Side-chain chemistry of a minibinder for adenine methyltransferase

The target, adenine methyltransferase or one domain of it: MNTSFERAKNSTDEWYTPRYIIDALGEFDTDPCSPMVPPFKTANTMYNKENDGLVQEWVGRVWLNPPYSRPLINKFIERMVKHNNGIALVFNRLDSKLFQEQLLDKATSMLIMKGRIKFLRDSGEQGGSAGCGSVLFAFGEENDLSLMASGIEGKYIQLK

The starting binder, 64 residues long: MPSFEELSRLVVAVYGGLRARAPPDFARRLDDIYRRYRAARPKTAREVLAYIREMKAAFLPSIQ

The predicted pose of the binder on its target:
């Protein structure tokens, strides 16, 4: 199916968001899916797989870069839909049931990013390009406004 | 709803971000809206949000 980026060979194949994306979108309060050793702070409160972000309280604006394993990605996306205050960064899988029914149908807006993100490695060094494109989904009006005003290159689409 | 303080920061960020990308006619509309916001000095979150929504509505057609 579609796992080229998930097939990275190293035990530390976490995909770290470049700082410019977070900086362009403003300050986030919660990151429930932080890497174990994040190269920089994405949110005021950051949970990782040792904390299980799904059982934690999500406060304020949420930055969500979810794990791509089933069933975890489904659970995190569904939690974001219920929380309805944040931005999710996901790979372009717009043909999937999850993306259609939970992202396209439920998000406030989206930005189809132009080009491919060069995600950071554990060291903070720029890694290789992702295997596919990325989409930012905004949940809630504040995040929609931040996304539209961010200047991140891509095609903005209002969904609601 | 975000707080008055959060929205007050957001209105500045939205104006700046949209203004930098707006074609001249749309930039003029954004400038007019922001000028009215500054003159009005709104005191509630709801009032600030109304200005942000107006800026969005003015800008959105420029990116069709």
């Amino acid at each position: 199916m579609n796992t080229s980026f998930e097939r990275a060979k190293n035990s530390t194949d976490e995909w770290y968001t470049p700082r410019y994306i977070i900086d362009a979108l403003g300050e986030f309060d919660t990151d429930p899916c932080s890497p174990m050793v994040p190269p920089f702070k994405t949110a005021n409160t950051m949970y990782n797989k040792e904390n299980d972000g799904l059982v934690q309280e999500w406060v304020g604006r949420v930055w969500l870069n979810p794990p791509y394993s089933r069933p975890l990605i489904n659970k995190f996306i569904e939690r974001m839909v219920k929380h309805n205050n944040g931005i999710a960064l996901v790979f372009n899988r717009l043909d999937s049931k999850l993306f259609q029914e939970q992202l396209l149908d439920k998000a406030t807006s989206m930005l189809i990013m132009k080009g491919r993100i060069k995600f950071l490695r554990d060291s903070g060094e720029q890694g290789g390009s992702a295997g596919c494109g990325s989409v930012l989904f905004a949940f809630g009006e504040e995040n929609d406004l931040s996304l539209m005003a961010s200047g991140i290159e891509g095609k903005y689409i209002q969904l609601k | 709803m975000p707080s008055f303080e959060e929205l007050s920061r957001l209105v500045v960020a939205v104006y700046g971000g949209l203004r930098a990308r707006a074609p001249p006619d749309f930039a003029r509309r954004l400038d007019d809206i922001y000028r009215r916001y500054r003159a009005a000095r709104p005191k509630t979150a709801r009032e600030v949000l109304a200005y942000i929504r107006e800026m969005k509505a003015a800008f959105l057609p420029s990116i069709q």

The site centred on a target helix bearing the acidic Glu141, Glu142 and Asp144 beside the nonpolar Leu145, Met148 and Ala149, with Tyr156 and Gln158 on a nearby strand. The binder met it mainly through Leu10, Val14, Leu18 and Arg21 in helix 1, and Leu49, Ile52, Arg53, Lys56, Leu60 and Ile63 in helix 3.

All structures and binding effects described here were computed, not measured. Each step altered the running best and was compared with it, and only improvements were carried forward.

Step 1 was R46E, in helix 3. Under this variant, interaction with the target was predicted to be favoured. Neither Arg46 nor the new glutamate made a lasting contact with the target, so the contacts did not explain the gain. Glu46 became part of the running best.

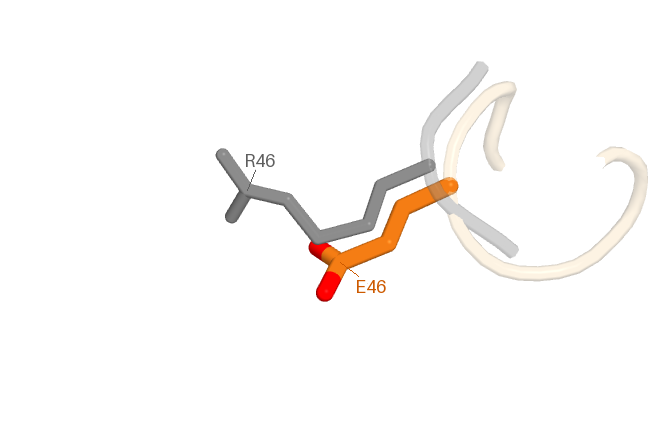
R46E, with the old side chain in gray and the new in orange; target residues, blue in these close-ups, were too distant to draw. Only one of the repeated predictions is pictured each time, with dashes for its possible hydrogen bonds; the text goes by what most predictions agree on, which may be fewer bonds.

Step 2 was R53S, also in helix 3. For this variant, the modelled interface bound far worse. The binder's Arg53 had lain against the target's Glu141 and formed a salt bridge with it, a pairing of opposite charges. The short, neutral serine kept no steady contact, and helix 1 rearranged its contacts around the target's Ala149. Losing the bridge was the likely cause, and Arg53 stayed.

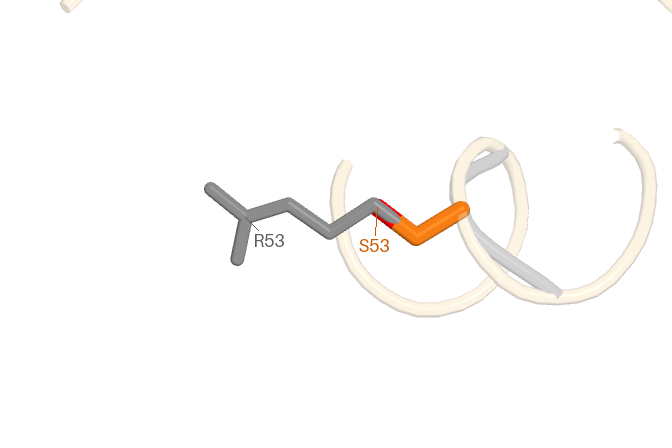
R53S, with the old binder laid onto the new pose and no target residue near enough to draw.

Step 3 was R21D, in helix 1. The binder bearing it was expected to engage the target much less tightly than the running best. Arg21 had donated a hydrogen bond to the backbone of the target's Met148. Aspartate cannot donate that bond, and it added negative charge near an acidic site. Either could have mattered, but the variant could not be placed reliably on the target.

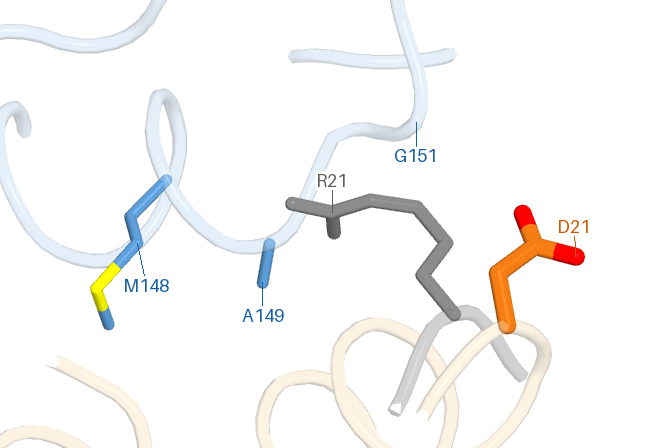
R21D laid onto the earlier pose, with target residues Met148, Ala149 and Gly151.

Step 4 was K56Q, in helix 3. In this binder, the substitution sharply reduced predicted binding. Lys56 had formed a salt bridge with the target's Asp144 and a hydrogen bond with Gln158, while resting against Leu145 and Met148. With glutamine, no trustworthy complex emerged. Since glutamine can form hydrogen bonds but is neutral, the result suggested a need for lysine's charge or reach.

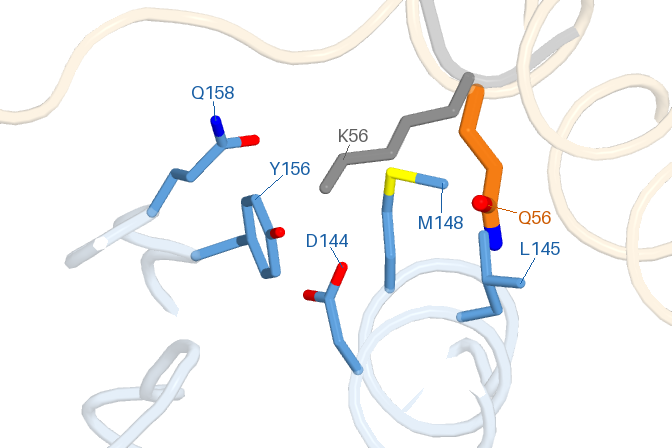
K56Q laid onto the earlier pose, with target residues Asp144, Leu145, Met148 and Gln158.

Step 5 was K56E. Per the model, it probably impaired recognition of the target severely. The binder's placement was again uncertain. Glutamate would have brought a negative charge toward the target's Asp144, plausibly turning an attraction into a repulsion. Lys56 was retained.

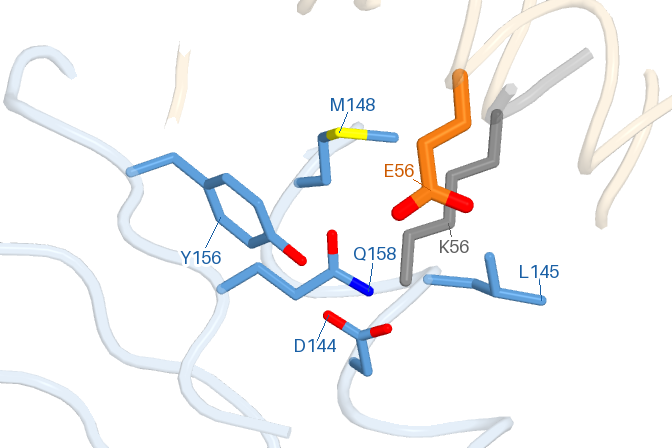
K56E, with target residues Asp144, Leu145, Met148 and Gln158.

Step 6 combined L18I and R21T in helix 1. With both in place, predicted binding fell steeply. Leu18 had covered the target's Met148 and Ala149, beside the backbone hydrogen bond from Arg21, whereas the variant had no dependable position on the target. Isoleucine and threonine branch close to the backbone and tend to suit helices less well, and threonine lacks arginine's reach. The loss could not be divided between them.

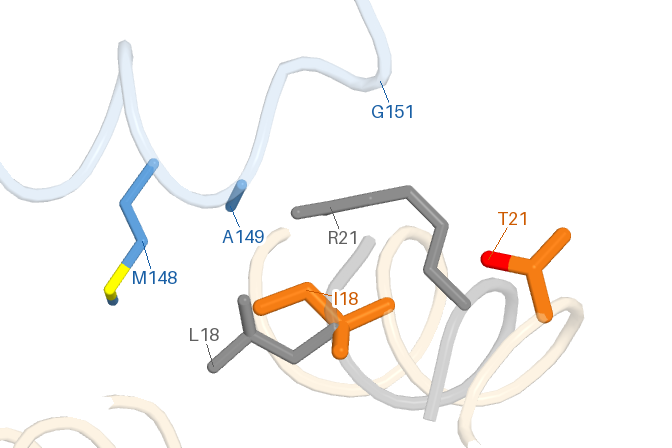
L18I and R21T laid onto the earlier pose, with target residues Met148, Ala149 and Gly151.

Step 7 was L18M. Under this variant, the computed interaction was strongly disfavoured. Where leucine had sat against the target's Met148 and Ala149, methionine only grazed them and Leu145. The binder's Arg21 gained contact with Gly151, but Val14 left Ala149 and Lys56 lost its bond to Gln158. Both side chains are nonpolar, so leucine's shape seemed to matter, and it was kept.

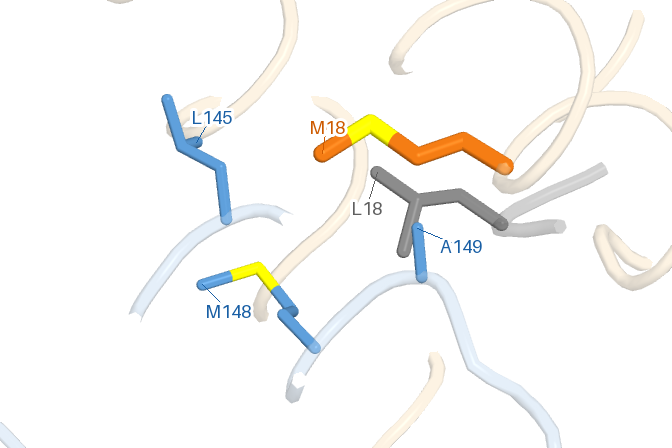
L18M, with target residues Leu145, Met148 and Ala149.

Step 8 was G17R, in helix 1. For this variant, the modelled interface bound better. Glycine, with no side chain, had scarcely reached the target's Ala149, whereas arginine lay against Leu145. Nearby contacts were traded: the binder's Leu18 moved from Met148 and Ala149 to Leu145, Leu10 reached Glu141, and Arg21 met Ala149 as Val14 left it. Added contact surface and positive charge near an acidic site may both have helped. Arg17 joined Glu46 in the running best.

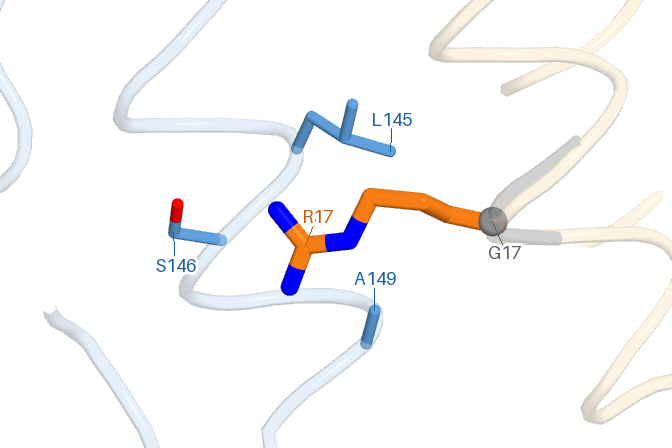
G17R, with the old binder laid onto the new pose beside target residues Leu145, Ser146 and Ala149.

Step 9 was R53E. The binder bearing it was predicted to engage the target far less tightly than the running best. The salt bridge to the target's Glu141 gave way to two negative charges close together, which presumably repelled. The binder's Leu49 also left Glu141 and Leu10 left Glu142. New contacts, including a hydrogen bond from Arg17 to the target's Ser146, evidently did not compensate.

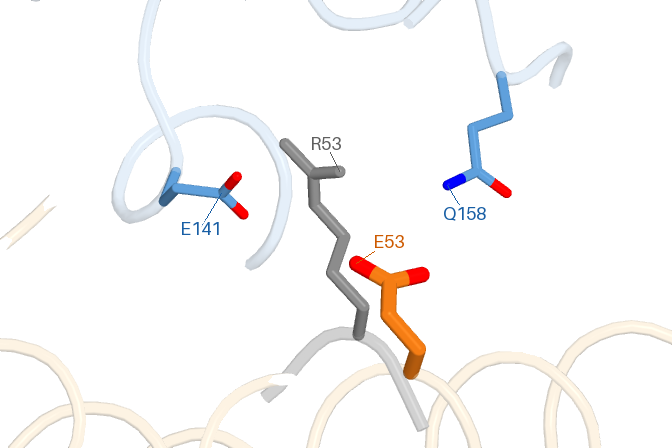
R53E, with target residues Glu141 and Gln158.

Step 10 was A13I, in helix 1. In this binder, the substitution reduced computed binding. Alanine and isoleucine alike only brushed the target's Leu145, so the added bulk brought no closer packing, and the contacts gave no clear reason for the decline. Ala13 remained.

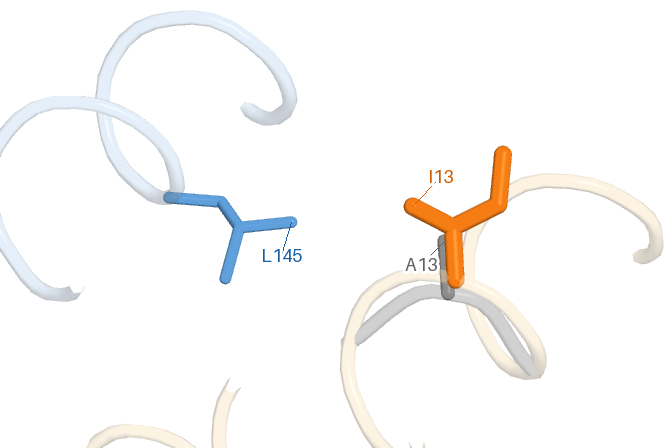
A13I, with target residue Leu145.

Step 11 was R53W. Per the model, it probably did great harm to recognition of the target. No reliable arrangement of the complex was found. Tryptophan offers a broad surface but no charge to pair with the target's Glu141, which suggested that size alone could not replace Arg53.

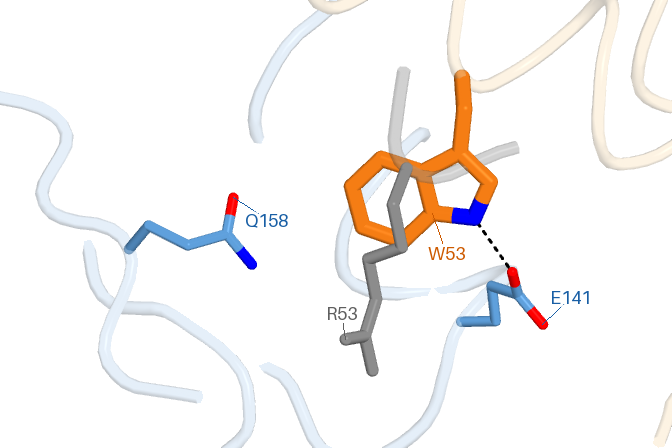
R53W, with target residues Glu141 and Gln158.

Step 12 was R53N. With it in place, predicted binding fell a long way. Asparagine made no persistent contact, so the bridge to the target's Glu141 vanished, as did contacts with that residue from the binder's Leu49 and, at its backbone, Lys56. Small, acidic, aromatic and amide replacements had all fared badly, pointing to a need for a long, positive side chain.

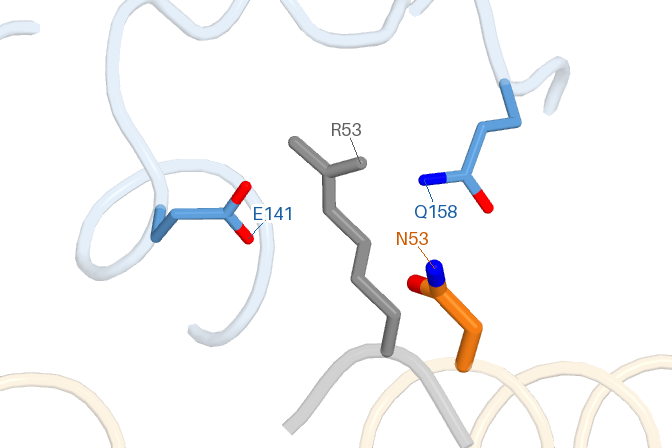
R53N, with target residues Glu141 and Gln158.

Step 13 was K56H. Under this variant, interaction was expected to be heavily disfavoured. In the running best, Lys56 now formed salt bridges with the target's Glu141 and Asp144, hydrogen-bonded to the Glu141 backbone and lay against Asp144 and Met148. The histidine variant could not be positioned with confidence. Being shorter and mostly uncharged at neutral pH, histidine probably could not sustain those bridges.

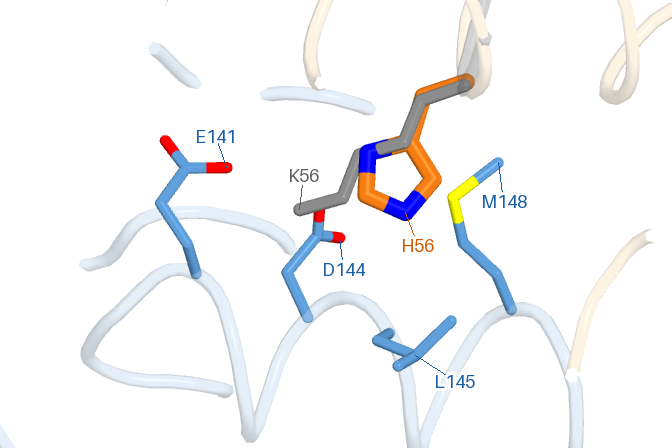
K56H laid onto the earlier pose, with target residues Glu141, Asp144, Leu145 and Met148.

Step 14 was K56A. For this variant, the computed interface bound much worse. Alanine removed both the charge that paired with the target's acids and most of the carbon chain available to cover Met148. The bound arrangement was left unresolved, and either loss might have contributed.

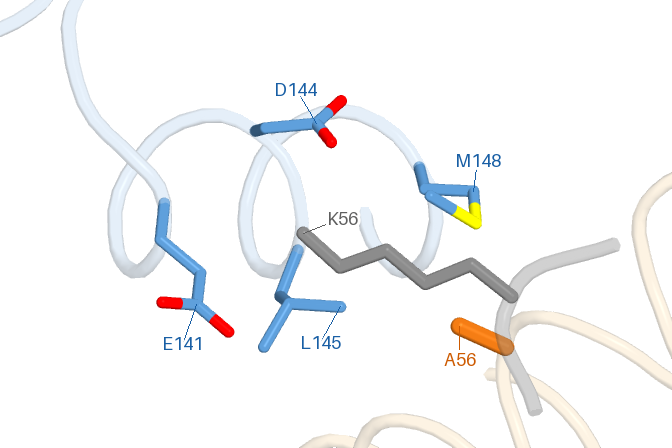
K56A, with target residues Glu141, Asp144, Leu145 and Met148.

Step 15 was R17D. The binder bearing it was modelled as engaging the target far less tightly than the running best. Arg17 had rested on the target's Leu145, while the aspartate variant found no convincing placement. Arginine had outdone glycine here and aspartate had fared very poorly, a pattern consistent with an acidic surface preferring a positive neighbour.

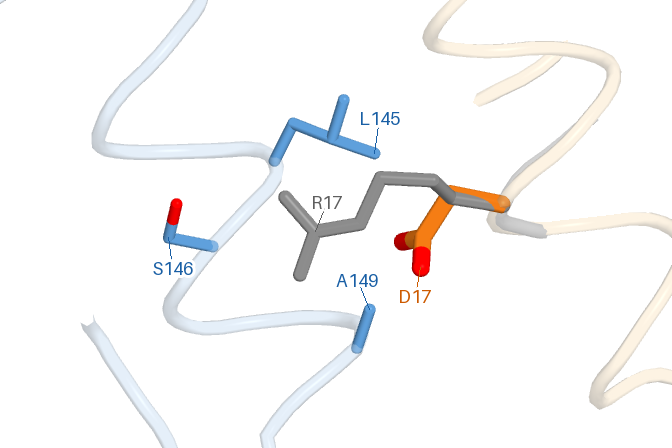
R17D laid onto the earlier pose, with target residues Leu145, Ser146 and Ala149.

Step 16 was K56R. In this binder, the substitution greatly reduced predicted binding. Yet arginine kept the salt bridges to the target's Glu141 and Asp144, still touched Met148 and added a hydrogen bond to Tyr156. The bond to the Glu141 backbone and the packing against Asp144 disappeared, and the binder's Leu60 left Met148. These changes hardly explained so large a drop. Charge alone was apparently insufficient, and arginine's broad tip may have fitted less well than lysine's compact one.

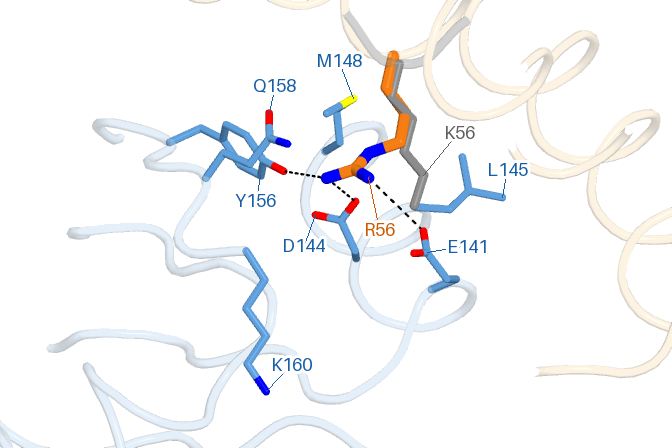
K56R, with target residues Glu141, Asp144, Met148 and Tyr156.

Step 17 combined E6R in helix 1 with I52L in helix 3. Per the model, the pair probably enhanced recognition of the target. Glu6 had made no stable contact, but Arg6 formed salt bridges with the target's Asp29 and Glu142. Ile52 had by then only skimmed the target's Glu141, whereas Leu52 settled against Leu145.

The binder also shifted, bringing its Pro2, Leu10 and Val14 onto the target's Glu142, Leu145 and Ala149 respectively, while Val14 and Arg17 left Leu145. Both the charge pairing and the nonpolar fit were plausible contributors, but neither substitution was tested alone. Both were carried forward.

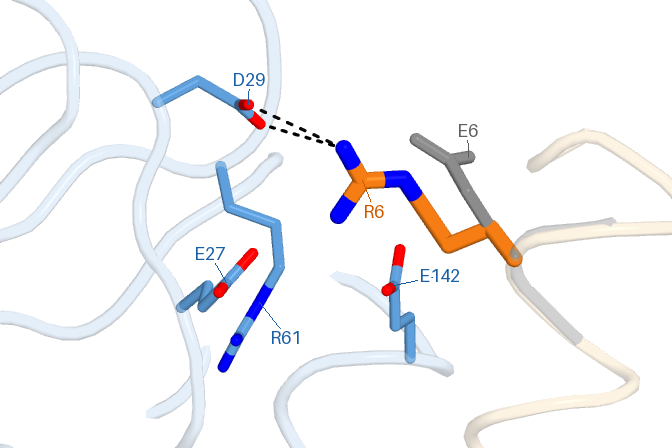
E6R, with the old binder laid onto the new pose beside target residues Glu27, Asp29, Arg61 and Glu142.

Step 18 combined R6W in helix 1 with L49N in helix 3. With these in place, computed binding fell sharply. The variant's position on the target was uncertain. Tryptophan could not replace the salt bridges to the target's Asp29 and Glu142, and polar asparagine may have been a poor substitute for leucine against Glu141. Their separate effects were unknown, and neither was kept.

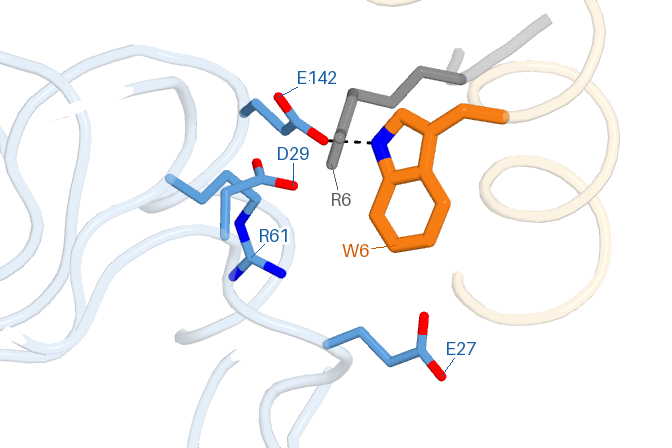
R6W, with target residues Glu27, Asp29, Arg61 and Glu142.

The best design overall came from step 17 and carried E6R, G17R, R46E and I52L: MPSFERLSRLVVAVYGRLRARAPPDFARRLDDIYRRYRAARPKTAEEVLAYLREMKAAFLPSIQ

It was predicted to bind far better than the starting binder, and its interface was modelled with confidence. Its Arg17 now hydrogen-bonded to the backbone of the target's Asp23 and Ala24 and lay against Ala24 and Ala149.

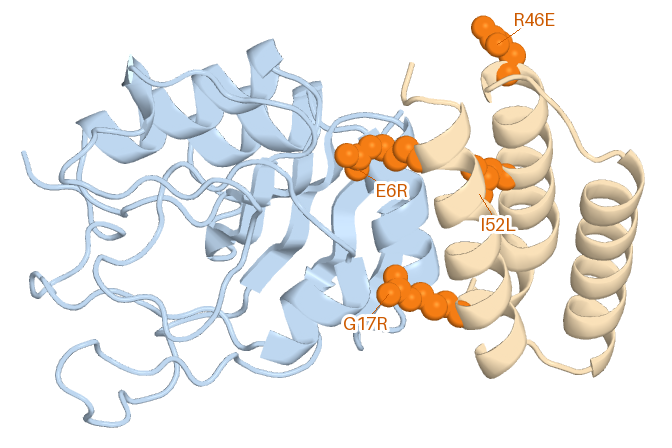
The whole final complex, with the target in pale blue, the binder in pale orange and the side chains changed by E6R, G17R, R46E and I52L as orange spheres.

Taken together, the predictions favoured a nonpolar binder face bordered by long, positive side chains. The binder's Leu10, Val14, Leu18, Leu52 and Phe59 covered the target's patch of Leu145, Met148 and Ala149, while Leu49 met Glu141, and Leu60 and Ile63 met Tyr156. Around that face, they favoured arginine at 53 for the target's Glu141, specifically lysine at 56 for Asp144, and arginines at 17 and 21 to reach the target's backbone. Arg6, facing the target's Asp29 and Glu142, was favoured jointly with Leu52, and Glu46 helped without a steady contact.

The changes to avoid, by these predictions, were acidic residues at binder positions 17, 21, 53 and 56, neutral ones at 53 and 56, and the bulkier isoleucine at 13. Even methionine at 18 and arginine at 56 were strongly disfavoured, suggesting that this target selected for side-chain shape as well as charge and nonpolar character.